Designing an antibody against a yeast cyclin domain

How can an antibody grip a surface that mixes long, positively charged side chains with aromatic rings, aliphatic patches and scattered acids? That is the problem at this largely helical site on the cyclin N-terminal domain of the RNA polymerase II holoenzyme cyclin-like subunit from Debaryomyces hansenii. All structures and binding effects here are computed estimates that experiments would have to confirm.

Target sequence: ESRRKLLLLEKKMIQNGFIKDYPNVEYDANTRIYLHNLLIKLGRRLNVRQIALATAEIYMSRFLIKVSLKEINVYLLVTTCLYAACKIEECPQHIRLITSEARNLWPEYIPQDVTKLAEFEFYLI

Starting antibody Fv: VH: QVQLVQSGAEVKKPGASVKVSCKGSGYTFRVHDIHWVRQAPGQRLEWIGEIHPFFGGAKYNQKFKGRVTLTVDISASTAYMELSSLRSEDTAVYYCARELFSEGGYEGLIWGQGTLVTVSS VL: DVVMTQSPLSLPVTPGEPASISCRSSQSLVASSGNNFLNWYLQKPGQSPQLLIYGGSNRYSGVPDRFSGSGSGTDFTLKISRVEAEDVGVYYCMQNLHSHLTFGQGTKVEIK

Structure prediction before any mutation:
């Protein structure tokens, strides 16, 4: 039942272009460090509080444990988790602002259409 | 301590290819991106590209796209830059550089010692 | 691409005197946070570049306090309050706001 739900979610995310259909990558300590570094890079460009960075890290950890994805757009994941975390910690960032800063860092991974970030946020929560 | 050690100087003829290596030590190689930068005699430093060891994906200065290939060997903690169809103006010192983080995040670069590539007939 | 322009390109100095190097970018280097993404590097003779200043004004660990950075947006300055013999070399500014890194031409500082 839970595995069937995860397979349906993965299929839907592939159909919407949020992830690529590659071999599964385990969520390990090195992956966590890499994602942390990406989060810090983006956070320095935004006026974000440390609590929001911590919340974003938790969101990333929960997503990557619960959803066994092969190779995801981690740059979009980091951006979306920080966006969601800022809202939860009552220090929201405007979606265009966070998308613009993320595009300056990772132009090949962050779509210009801000609605794509909002759509990905839907799959995180 | 973090070190980036590059392969030795190379002399090449026009039209050949060169592959420069960059071995990282003193840190977990996979978790930091690697940049490649060159400096021709009397010229400014010029960014060639960046590779993400985590994914193996690379991005390139469009000036070099089609002639440069960046790769990594995670098990050897080594990044490679291969430049093909060499011309005399490709004579330069080629640097690899790793992201440098401080307490406040990513702040700049730590550089390898450089590799002189000379292209002459 | 962001064009980085340094001046002067050559700076002969007398030991003990101040030095000042300007860097101008073709685009603003300030992010939404107000942070600037401008580094200064020193390349001593026969060595690779070393980081001196990040974020426009922050000294990297171990850099003497005679080095200071200032400026914001498109205009940045590196100052050396009292030049020492070990400070000779070529100074570069670099922007890292955008993924395509770009560098200034370099300023050669030498003892006259």
């Amino acid at each position: 039942e839970s595995r069937r739900k995860l397979l349906l979610l993965e299929k839907k995310m592939i159909q919407n272009g949020f992830i690529k259909d590659y071999p599964n990558v385990e969520y390990d300590a090195n992956t966590r460090i890499y994602l942390h570094n990406l989060l810090i890079k983006l956070g320095r460009r935004l006026n974000v509080r440390q609590i929001a960075l911590a919340t974003a890290e938790i969101y990333m950890s929960r997503f990557l444990i619960k959803v066994s994805l092969k190779e995801i757009n981690v740059y979009l994941l980091v951006t979306t988790c920080l966006y969601a975390a800022c809202k939860i910690e009552e220090c929201p960032q405007h979606i265009r602002l966070i998308t613009s800063e993320a595009r300056n860092l990772w132009p090949e991974y962050i779509p210009q259409d801000v609605t794509k970030l909002a759509e990905f946020e839907f799959y995180l929560i | 301590q973090v070190q980036l050690v590059q392969s030795g100087a190379e002399v090449k003829k026009p039209g050949a290819s060169v592959k420069v290596s960059c071995k990282g030590s003193g840190y977990t190689f996979r978790v930091h991106d690697i940049h490649w930068v060159r400096q021709a005699p009397g010229q400014r430093l010029e960014w060639i590209g960046e590779i993400h060891p985590f994914f193996g994906g690379a991005k390139y200065n469009q000036k070099f796209k089609g002639r440069v290939t960046l790769t990594v060997d995670i098990s050897a903690s080594t990044a490679y830059m291969e430049l093909s169809s060499l011309r005399s103006e490709d004579t330069a010192v080629y640097y690899c550089a790793r992201e440098l983080f401080s307490e406040g995040g990513y702040e700049g670069l730590i550089w390898g010692q450089g590799t002189l590539v000379t292209v002459s007939s | 691409d962001v064009v980085m322009t340094q001046s002067p390109l050559s700076l002969p100095v007398t030991p003990g005197e101040p030095a000042s190097i300007s860097c101008r970018s073709s685009q603003s280097l300030v992010a939404s946070s107000g942070n600037n993404f401008l580094n200064w590097y020193l390349q001593k003779p026969g060595q690779s570049p070393q980081l001196l200043i990040y974020g426009g004004s922050n000294r990297y660990s171990g850099v003497p306090d005679r080095f200071s950075g200032s400026g914001s947006g498109t205009d940045f300055t590196l100052k050396i309050s009292r030049v020492e013999a070990e400070d000779v070399g070529v100074y570069y500014c670099m922007q890292n706001l955008h993924s395509h890194l770009t560098f200034g031409q370099g300023t050669k500082v030498e003892i006259k």

The prefixes H: and L: mark the antibody's heavy and light chains, and residues without a prefix belong to the target. Numbering is sequential along each chain and follows no antibody scheme.

In the starting model, H:Asp33 and H:Glu99 form salt bridges with Lys41, while H:Phe101 lies against Asn37 and Lys41. CDR-H1 and CDR-H2 cover the area around Tyr34, and the light chain gathers around Arg44 and Arg45. Each mutant is made from, and compared with, the best design so far, called the template.

Where does the H:D33N/H:H52P mutant land relative to the starting design? Above it in predicted binding, so it becomes the template. In CDR-H1, H:Asn33 gives up the aspartate's salt bridge to Lys41 but keeps the hydrogen bond to Tyr34 and now packs against that residue. In CDR-H2, H:Pro52 only grazes the target, as the histidine did. A closer fit to Tyr34 may outweigh the lost charge pair, though neither edit can be credited alone.

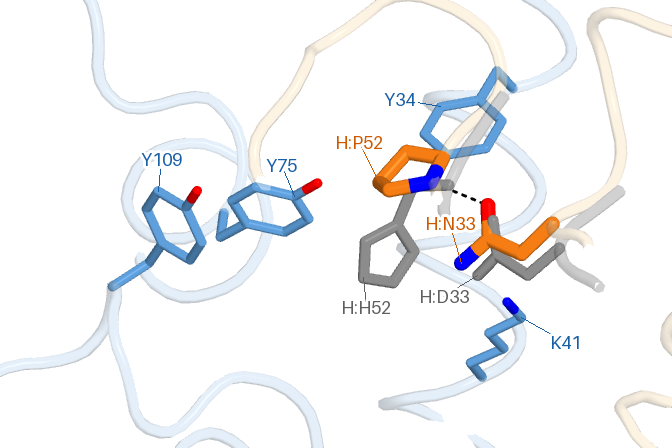
H:D33N/H:H52P with Tyr34, Lys41, Tyr75 and Tyr109, showing old side chains in gray, new ones in orange and target residues in blue. In every panel, a dashed line is a polar contact in that particular model; the description keeps to bonds found in a majority of the models.

Does L:N96D sacrifice binding strength? No, predicted strength is preserved, and the template stays. This CDR-L3 position hydrogen-bonds to Arg45 through its backbone with either side chain. The new carboxylate forms no salt bridge, which may be why its charge brings no benefit.

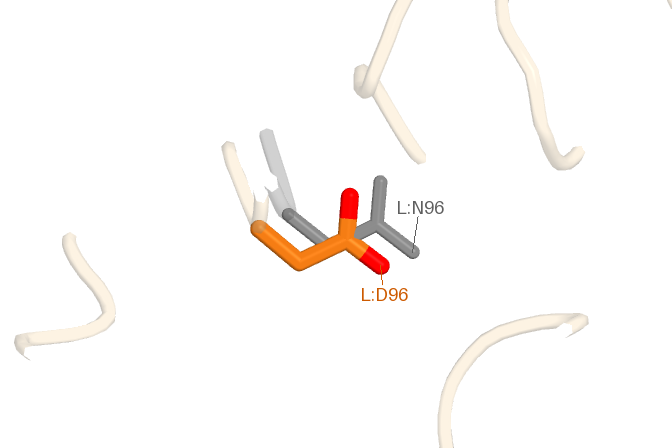
L:N96D, with no target residue near enough to be drawn.

Does H:R30Y/H:P52G weaken binding? Yes, it is predicted to, and both edits are dropped. H:Arg30 in CDR-H1 pairs with Asp28 and rests on Asn30, whereas tyrosine does neither and merely brushes Tyr34. H:Gly52 has little contact, like the proline. The lost salt bridge is a plausible cause, but glycine could also loosen CDR-H2.

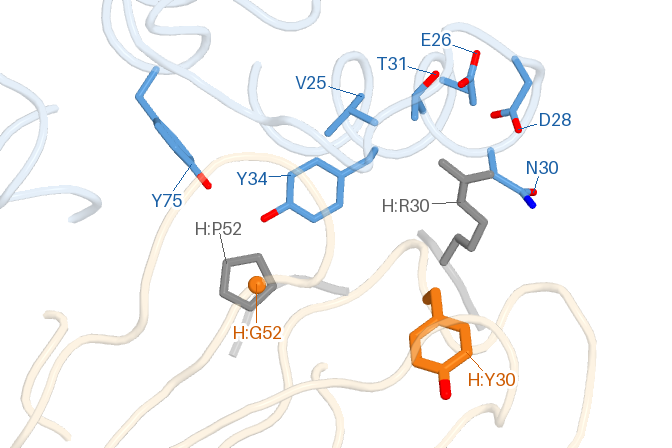
H:R30Y/H:P52G with target residues including Asp28, Asn30, Tyr34 and Tyr75.

Briefly, what does H:E103S/L:S33G/L:H98Q do to binding? It slightly improves the prediction, and all three edits enter the template. L:Gly33 in CDR-L1 sheds the serine's side-chain contacts from Arg44 to Asn47 but retains the backbone hydrogen bond with Arg45. L:Gln98 in CDR-L3 loses the histidine's hydrogen bond to Asn104, and H:Ser103 in CDR-H3 skims Gln50 where glutamate had no steady partner. Elsewhere, H:Glu50 gains a salt bridge to Lys41, and the CDR-H2 backbone bonds to Tyr75 and Tyr109. The small gain may come from this resettling.

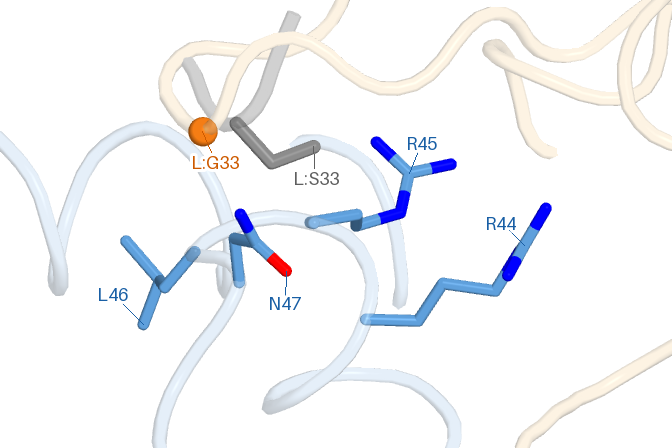
L:S33G with Arg44, Arg45, Leu46 and Asn47.

Should H:F101E/L:A31R/L:S32Y be considered a downgrade from the template? Yes, a large predicted downgrade, and it is discarded. In CDR-H3, H:Phe101 covers Asn37, Ile40 and Lys41, while glutamate hardly reaches Asn37. The H:Glu50 salt bridge also disappears. In CDR-L1, L:Arg31 gains a salt bridge to the target's Glu101, but L:Tyr32 trades the serine's hydrogen bonding with that residue for added packing on Leu46. Lost nonpolar cover and bulkier CDR-L1 residues could both contribute.

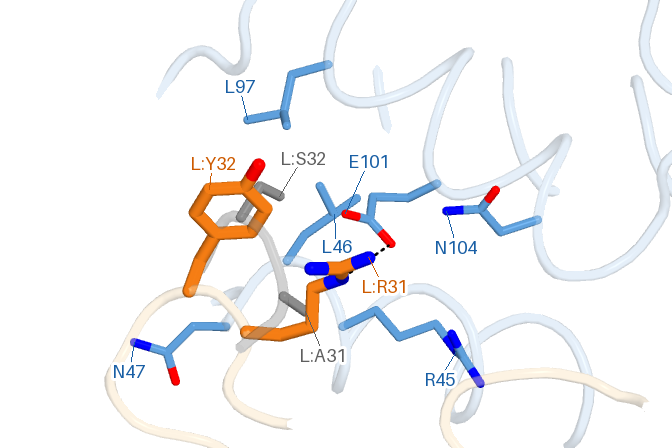
L:A31R/L:S32Y with target residues including Arg45, Leu46, Leu97 and Glu101.

Does H:F101T/L:S99R impair binding to the target? No, modelled binding is left intact, and the template is unchanged. H:Thr101 still packs against Asn37 and Ile40, though no longer against Lys41. In CDR-L3, where serine made little contact, L:Arg99 reaches Pro107 and forms a salt bridge with Glu108. A loss and a gain may cancel, or both edits may matter little.

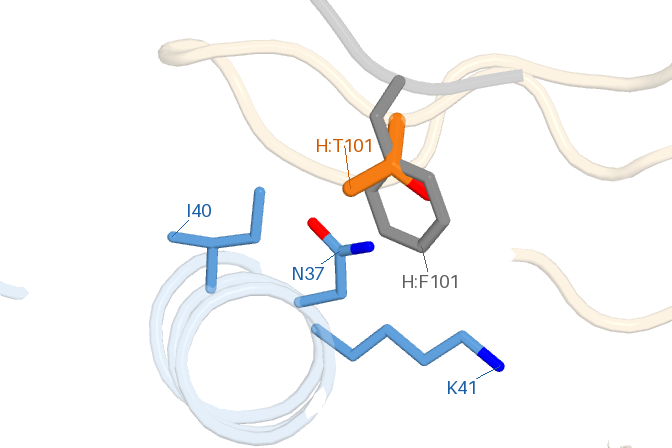
H:F101T with Asn37, Ile40 and Lys41.

Where does H:T28L/H:Y106I land relative to the template? Below it in the prediction, so neither edit is kept. H:Leu28 in CDR-H1 stays at the fringe near Asn30, like the threonine, while H:Ile106 in CDR-H3 loses the tyrosine's light touch on Ile40 and Lys41. These changes are small, so the cost may be indirect: polar links from other residues to Thr31, Lys41 and Tyr75 disappear.

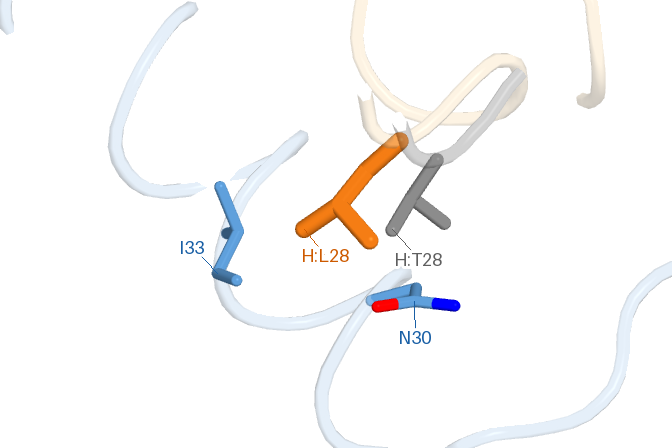
H:T28L with Asn30 and Ile33.

Does L:N96D sacrifice binding strength on the current template? No, computed strength is again preserved, and the edit is not adopted. The backbone hydrogen bond to Arg45 persists, with no salt bridge from the aspartate. Placing an acid near an arginine does not ensure that their charged groups meet.

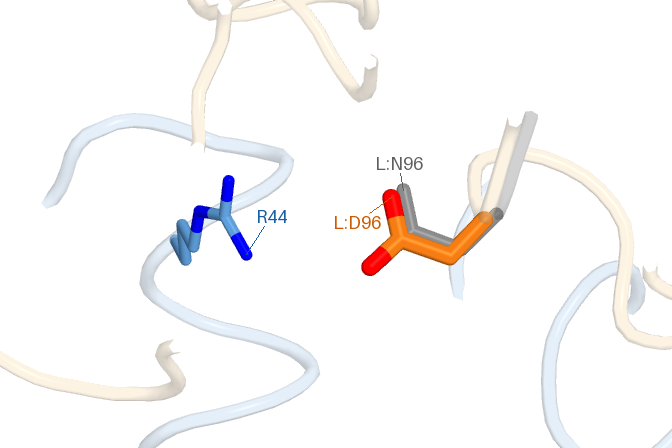
L:N96D with Arg44.

Does H:H32Y weaken binding? No, predicted binding looks unaffected, and the template stands. H:His32 in CDR-H1 hydrogen-bonds to Asn37, while tyrosine has only glancing contact with Tyr34 and Asn37. New packing by neighbours, including H:Phe55 against Leu35, may offset the loss.

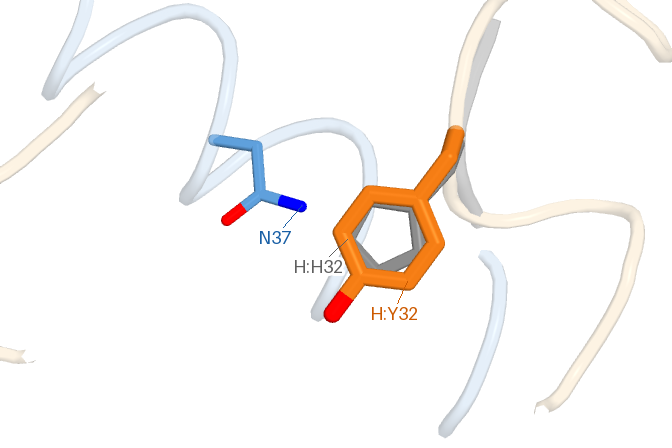
H:H32Y with Asn37.

In brief, what does H:T28L alone do to binding? It impairs predicted binding, so threonine stays. Leucine just skims Asn30 and Ile33, much as threonine skims Asn30, and the contacts do not explain the drop. The result does suggest that this edit could account for the earlier decline with H:Y106I.

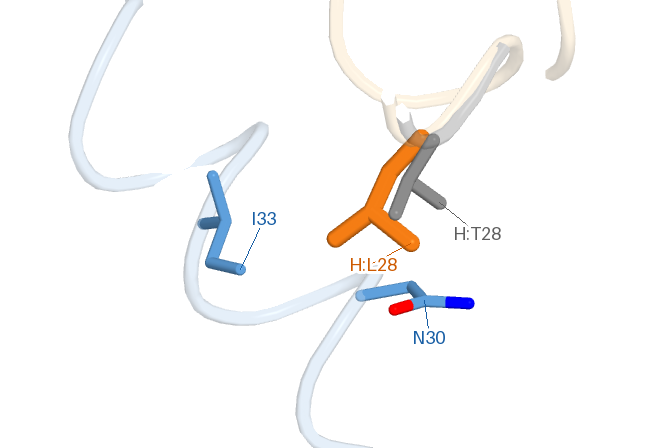
H:T28L beside Asn30 and Ile33.

Should H:N33D/L:G33N count as a downgrade? No, it is essentially a lateral move in the model, and the template remains. H:Asp33 regains its salt bridge to Lys41 while holding Tyr34, but H:Glu50 loses its own bridge to that lysine. L:Asn33 keeps the glycine's backbone bond and adds contacts from Arg44 to Asn47. Lys41 seems simply to swap partners, and lost hydrogen bonds to Thr31 and Tyr75 may balance the additions.

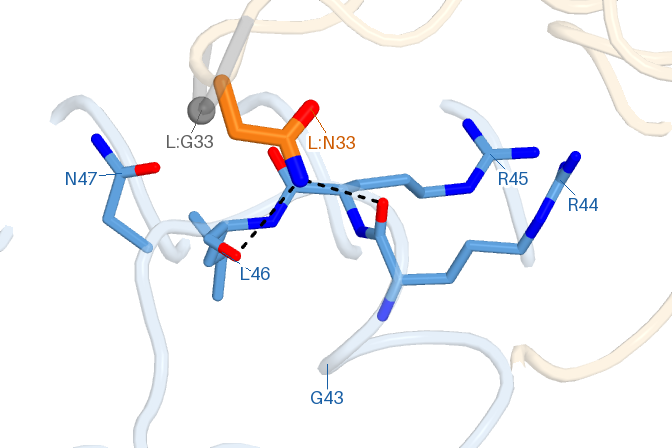
L:G33N with Gly43, Arg44, Arg45, Leu46 and Asn47.

Does L:F37D impair binding? Yes, predicted binding is impaired, and phenylalanine is retained. Its ring in CDR-L1 lies against Arg44 and Arg45, and aspartate replaces that packing with a salt bridge to Arg45. Heavy-chain links to Thr31, Lys41 and Tyr75 are lost too. Arginine offers flat and aliphatic surfaces as well as charge, and the new ion pair may not repay the cost of stripping water from a carboxylate.

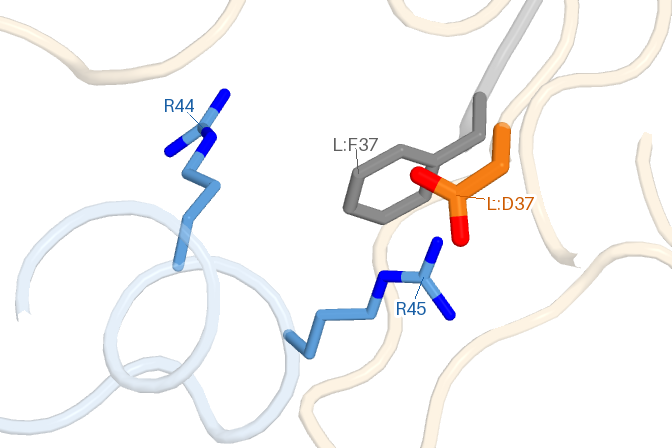
L:F37D with Arg44 and Arg45.

Where does H:V31M/H:F101Q land against the template? Below it in computed binding, and it is set aside. H:Met31 in CDR-H1 extends the valine's packing on Asn30 and Ile33 to Tyr34 but loses the backbone hydrogen bond to Asn37. H:Gln101 leaves the patch formed by Asn37, Ile40 and Lys41 and only grazes Arg44. Both edits withdraw contacts from the same helix, so either may be responsible.

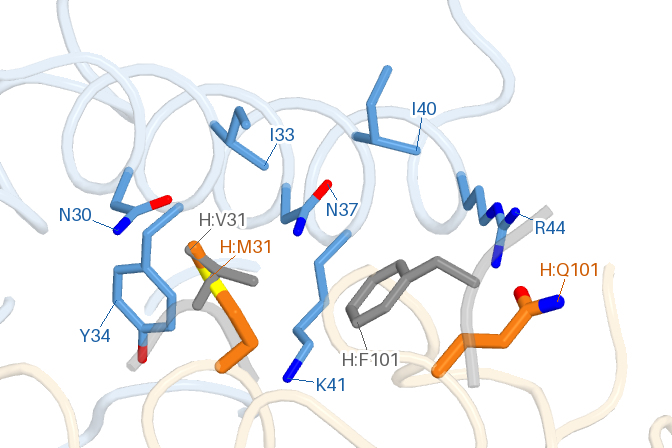
H:V31M/H:F101Q with Asn30, Ile33, Tyr34, Asn37, Ile40, Lys41 and Arg44.

Does H:R30Q/H:G56W/H:F101Y sacrifice binding strength? Yes, predicted strength falls, and none of the edits is kept. H:Trp56 in CDR-H2 preserves the glycine's backbone bond to Tyr75 and spreads over the surface around Tyr22 and Val74. However, H:Gln30 loses the arginine's hydrogen bond to Thr31, and H:Tyr101 gains a hydrogen bond to Lys41 while releasing Ile40. The cause cannot be isolated, but a broader footprint clearly does not guarantee a better prediction.

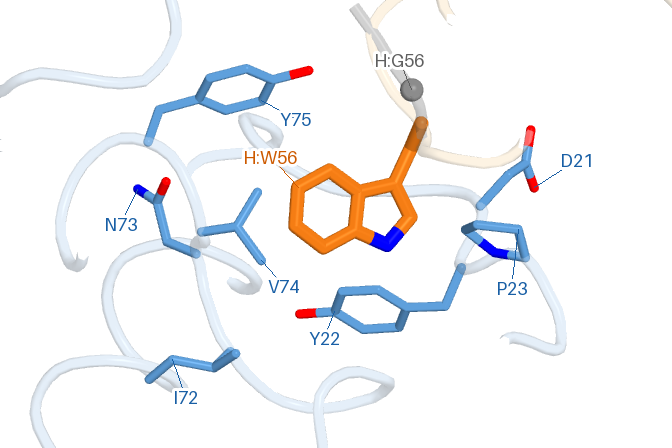
H:G56W with Asp21, Tyr22, Pro23, Ile72, Asn73, Val74 and Tyr75.

Does H:F55N/L:F37L weaken binding? No, modelled binding looks unaffected, and the template is kept. In CDR-H2, H:Asn55 exchanges packing on Tyr34 and Val74 for a hydrogen bond to Tyr75. L:Leu37 scarcely meets Arg45, where phenylalanine rested on it and on Arg44. Since leucine is tolerated in this pair, the earlier aspartate penalty may owe more to charge than to the missing ring.

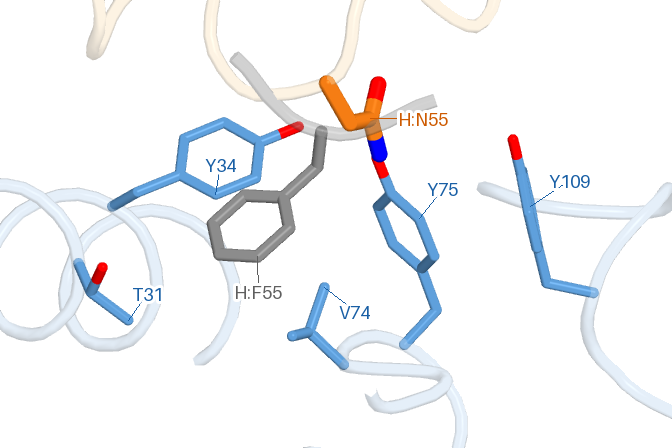
H:F55N with Thr31, Tyr34, Val74, Tyr75 and Tyr109.

In short, how does H:N33D/L:N96D affect binding? It impairs it in the prediction and is not carried forward. H:Asp33 pairs with Lys41 but this time loses its hold on Tyr34, and the H:Glu50 salt bridge goes as well. L:Asp96 keeps the usual backbone bond to Arg45. Because L:N96D is neutral alone, suspicion falls on H:N33D or on the combination, perhaps acting through the lost Tyr34 contact.

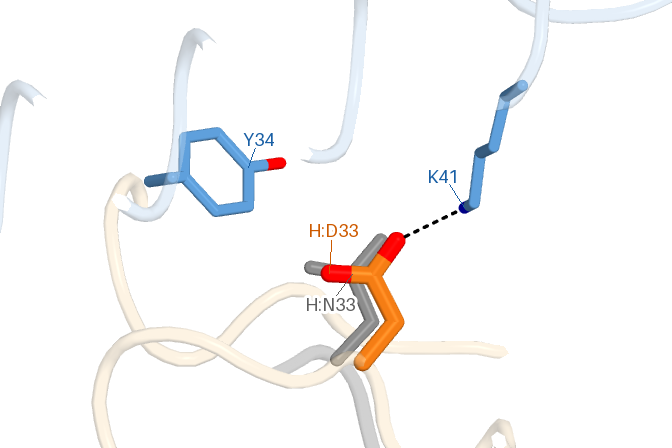
H:N33D with Tyr34 and Lys41.

Is H:H32N/H:G105F/L:G55W to be considered a downgrade? Yes, a predicted downgrade, leaving the template as it is. H:Asn32 lacks the histidine's hydrogen bond to Asn37. H:Phe105 in CDR-H3 and L:Trp55 in CDR-L2 both press against Arg44, which the glycines only approached, while CDR-H2 loses backbone bonds to Tyr75 and Tyr109. H:H32Y gave up the same Asn37 bond without penalty, so the added bulk may be shifting the antibody.

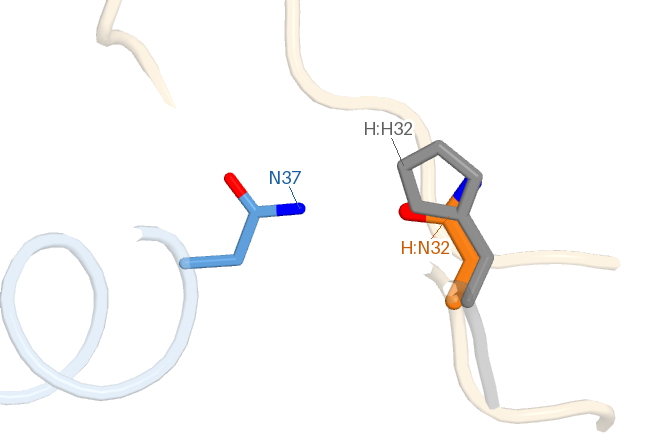
H:H32N with Asn37.

Does H:G105L/L:G33D impair binding to the target? Yes, computed binding is impaired, and both glycines stay. H:Leu105 finds no firm contact despite its size. L:Asp33 keeps the backbone bond with Arg45 and adds packing on Arg45 and Asn47, but forms no salt bridge. An unpaired charge or reduced loop freedom might explain the decline, which comes with lost heavy-chain links to Asn37, Lys41 and Tyr75.

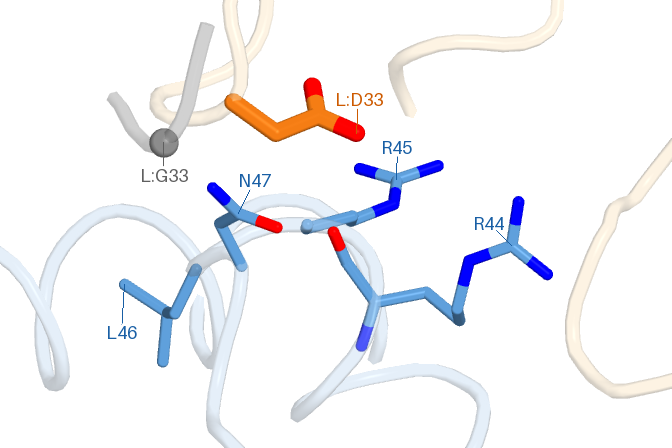
L:G33D with Arg44, Arg45, Leu46 and Asn47.

Where does L:S99Y land relative to the template? Above it in predicted binding, and the edit is adopted. The serine in CDR-L3 only brushes Asn104 and Leu105, whereas tyrosine packs against Pro107. Aromatic faces pair well with proline rings, a likely reason for the gain from this single edit. Arginine also reached Pro107, but its effect was mixed with that of H:F101T.

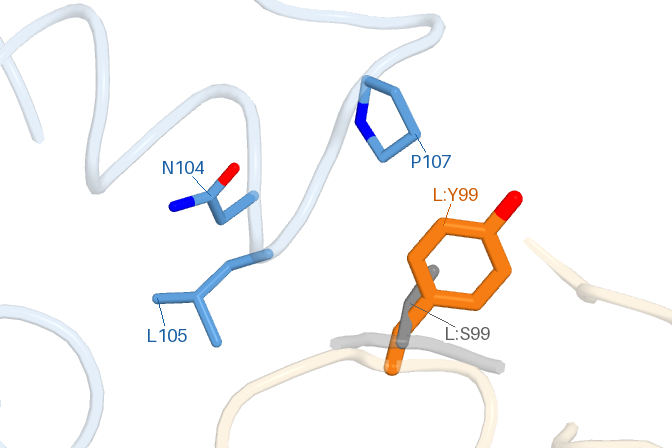
L:S99Y with Asn104, Leu105 and Pro107.

The best design overall carries H:D33N/H:H52P/H:E103S/L:S33G/L:H98Q/L:S99Y. It is predicted to bind far better than the starting antibody, and its interface is modelled with confidence.

Final sequence: VH: QVQLVQSGAEVKKPGASVKVSCKGSGYTFRVHNIHWVRQAPGQRLEWIGEIPPFFGGAKYNQKFKGRVTLTVDISASTAYMELSSLRSEDTAVYYCARELFSSGGYEGLIWGQGTLVTVSS VL: DVVMTQSPLSLPVTPGEPASISCRSSQSLVASGGNNFLNWYLQKPGQSPQLLIYGGSNRYSGVPDRFSGSGSGTDFTLKISRVEAEDVGVYYCMQNLQYHLTFGQGTKVEIK

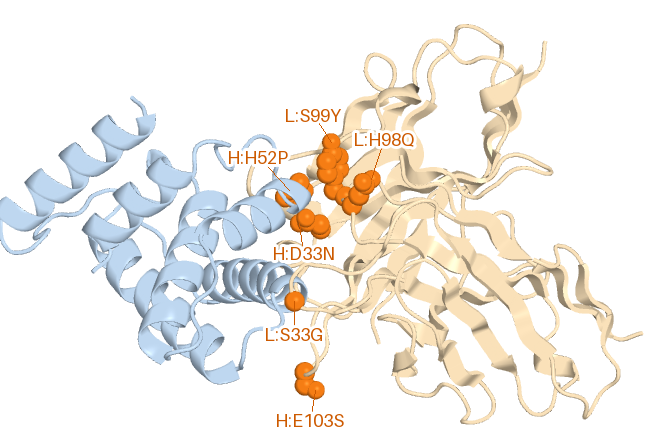
The final complex, with the target in pale blue, the antibody in pale orange and side chains that differ from the start as orange spheres.

On the heavy chain, the predictions favor a close fit along the helix bearing Tyr34 and Lys41. H:Arg30 offers a long cation to Asp28, H:Val31 a compact nonpolar group to Ile33, and H:Asn33 a neutral amide to Tyr34. The acids H:Glu50 and H:Glu99 pair with Lys41, while H:Phe101 covers Asn37, Ile40 and Lys41. Of the mutants that replace this phenylalanine, only the one with threonine keeps Ile40 packing and holds level, though all carry other edits.

On the light chain, they favor a nonpolar side chain such as L:Phe37 beside Arg44 and Arg45, small polar L:Ser32 against the target's Glu101, and aromatic L:Tyr99 on Pro107. L:Asn35 hydrogen-bonds to Arg44, and the backbones of L:Gly33, L:Asn96 and L:Leu97 hold Arg45.

The predictions argue against adding acids around those arginines, which is neutral at best, and against leucine in place of H:Thr28. More tentatively, since the edits came in groups, they discourage bulky replacements for H:Gly56, H:Gly105 and L:Gly55.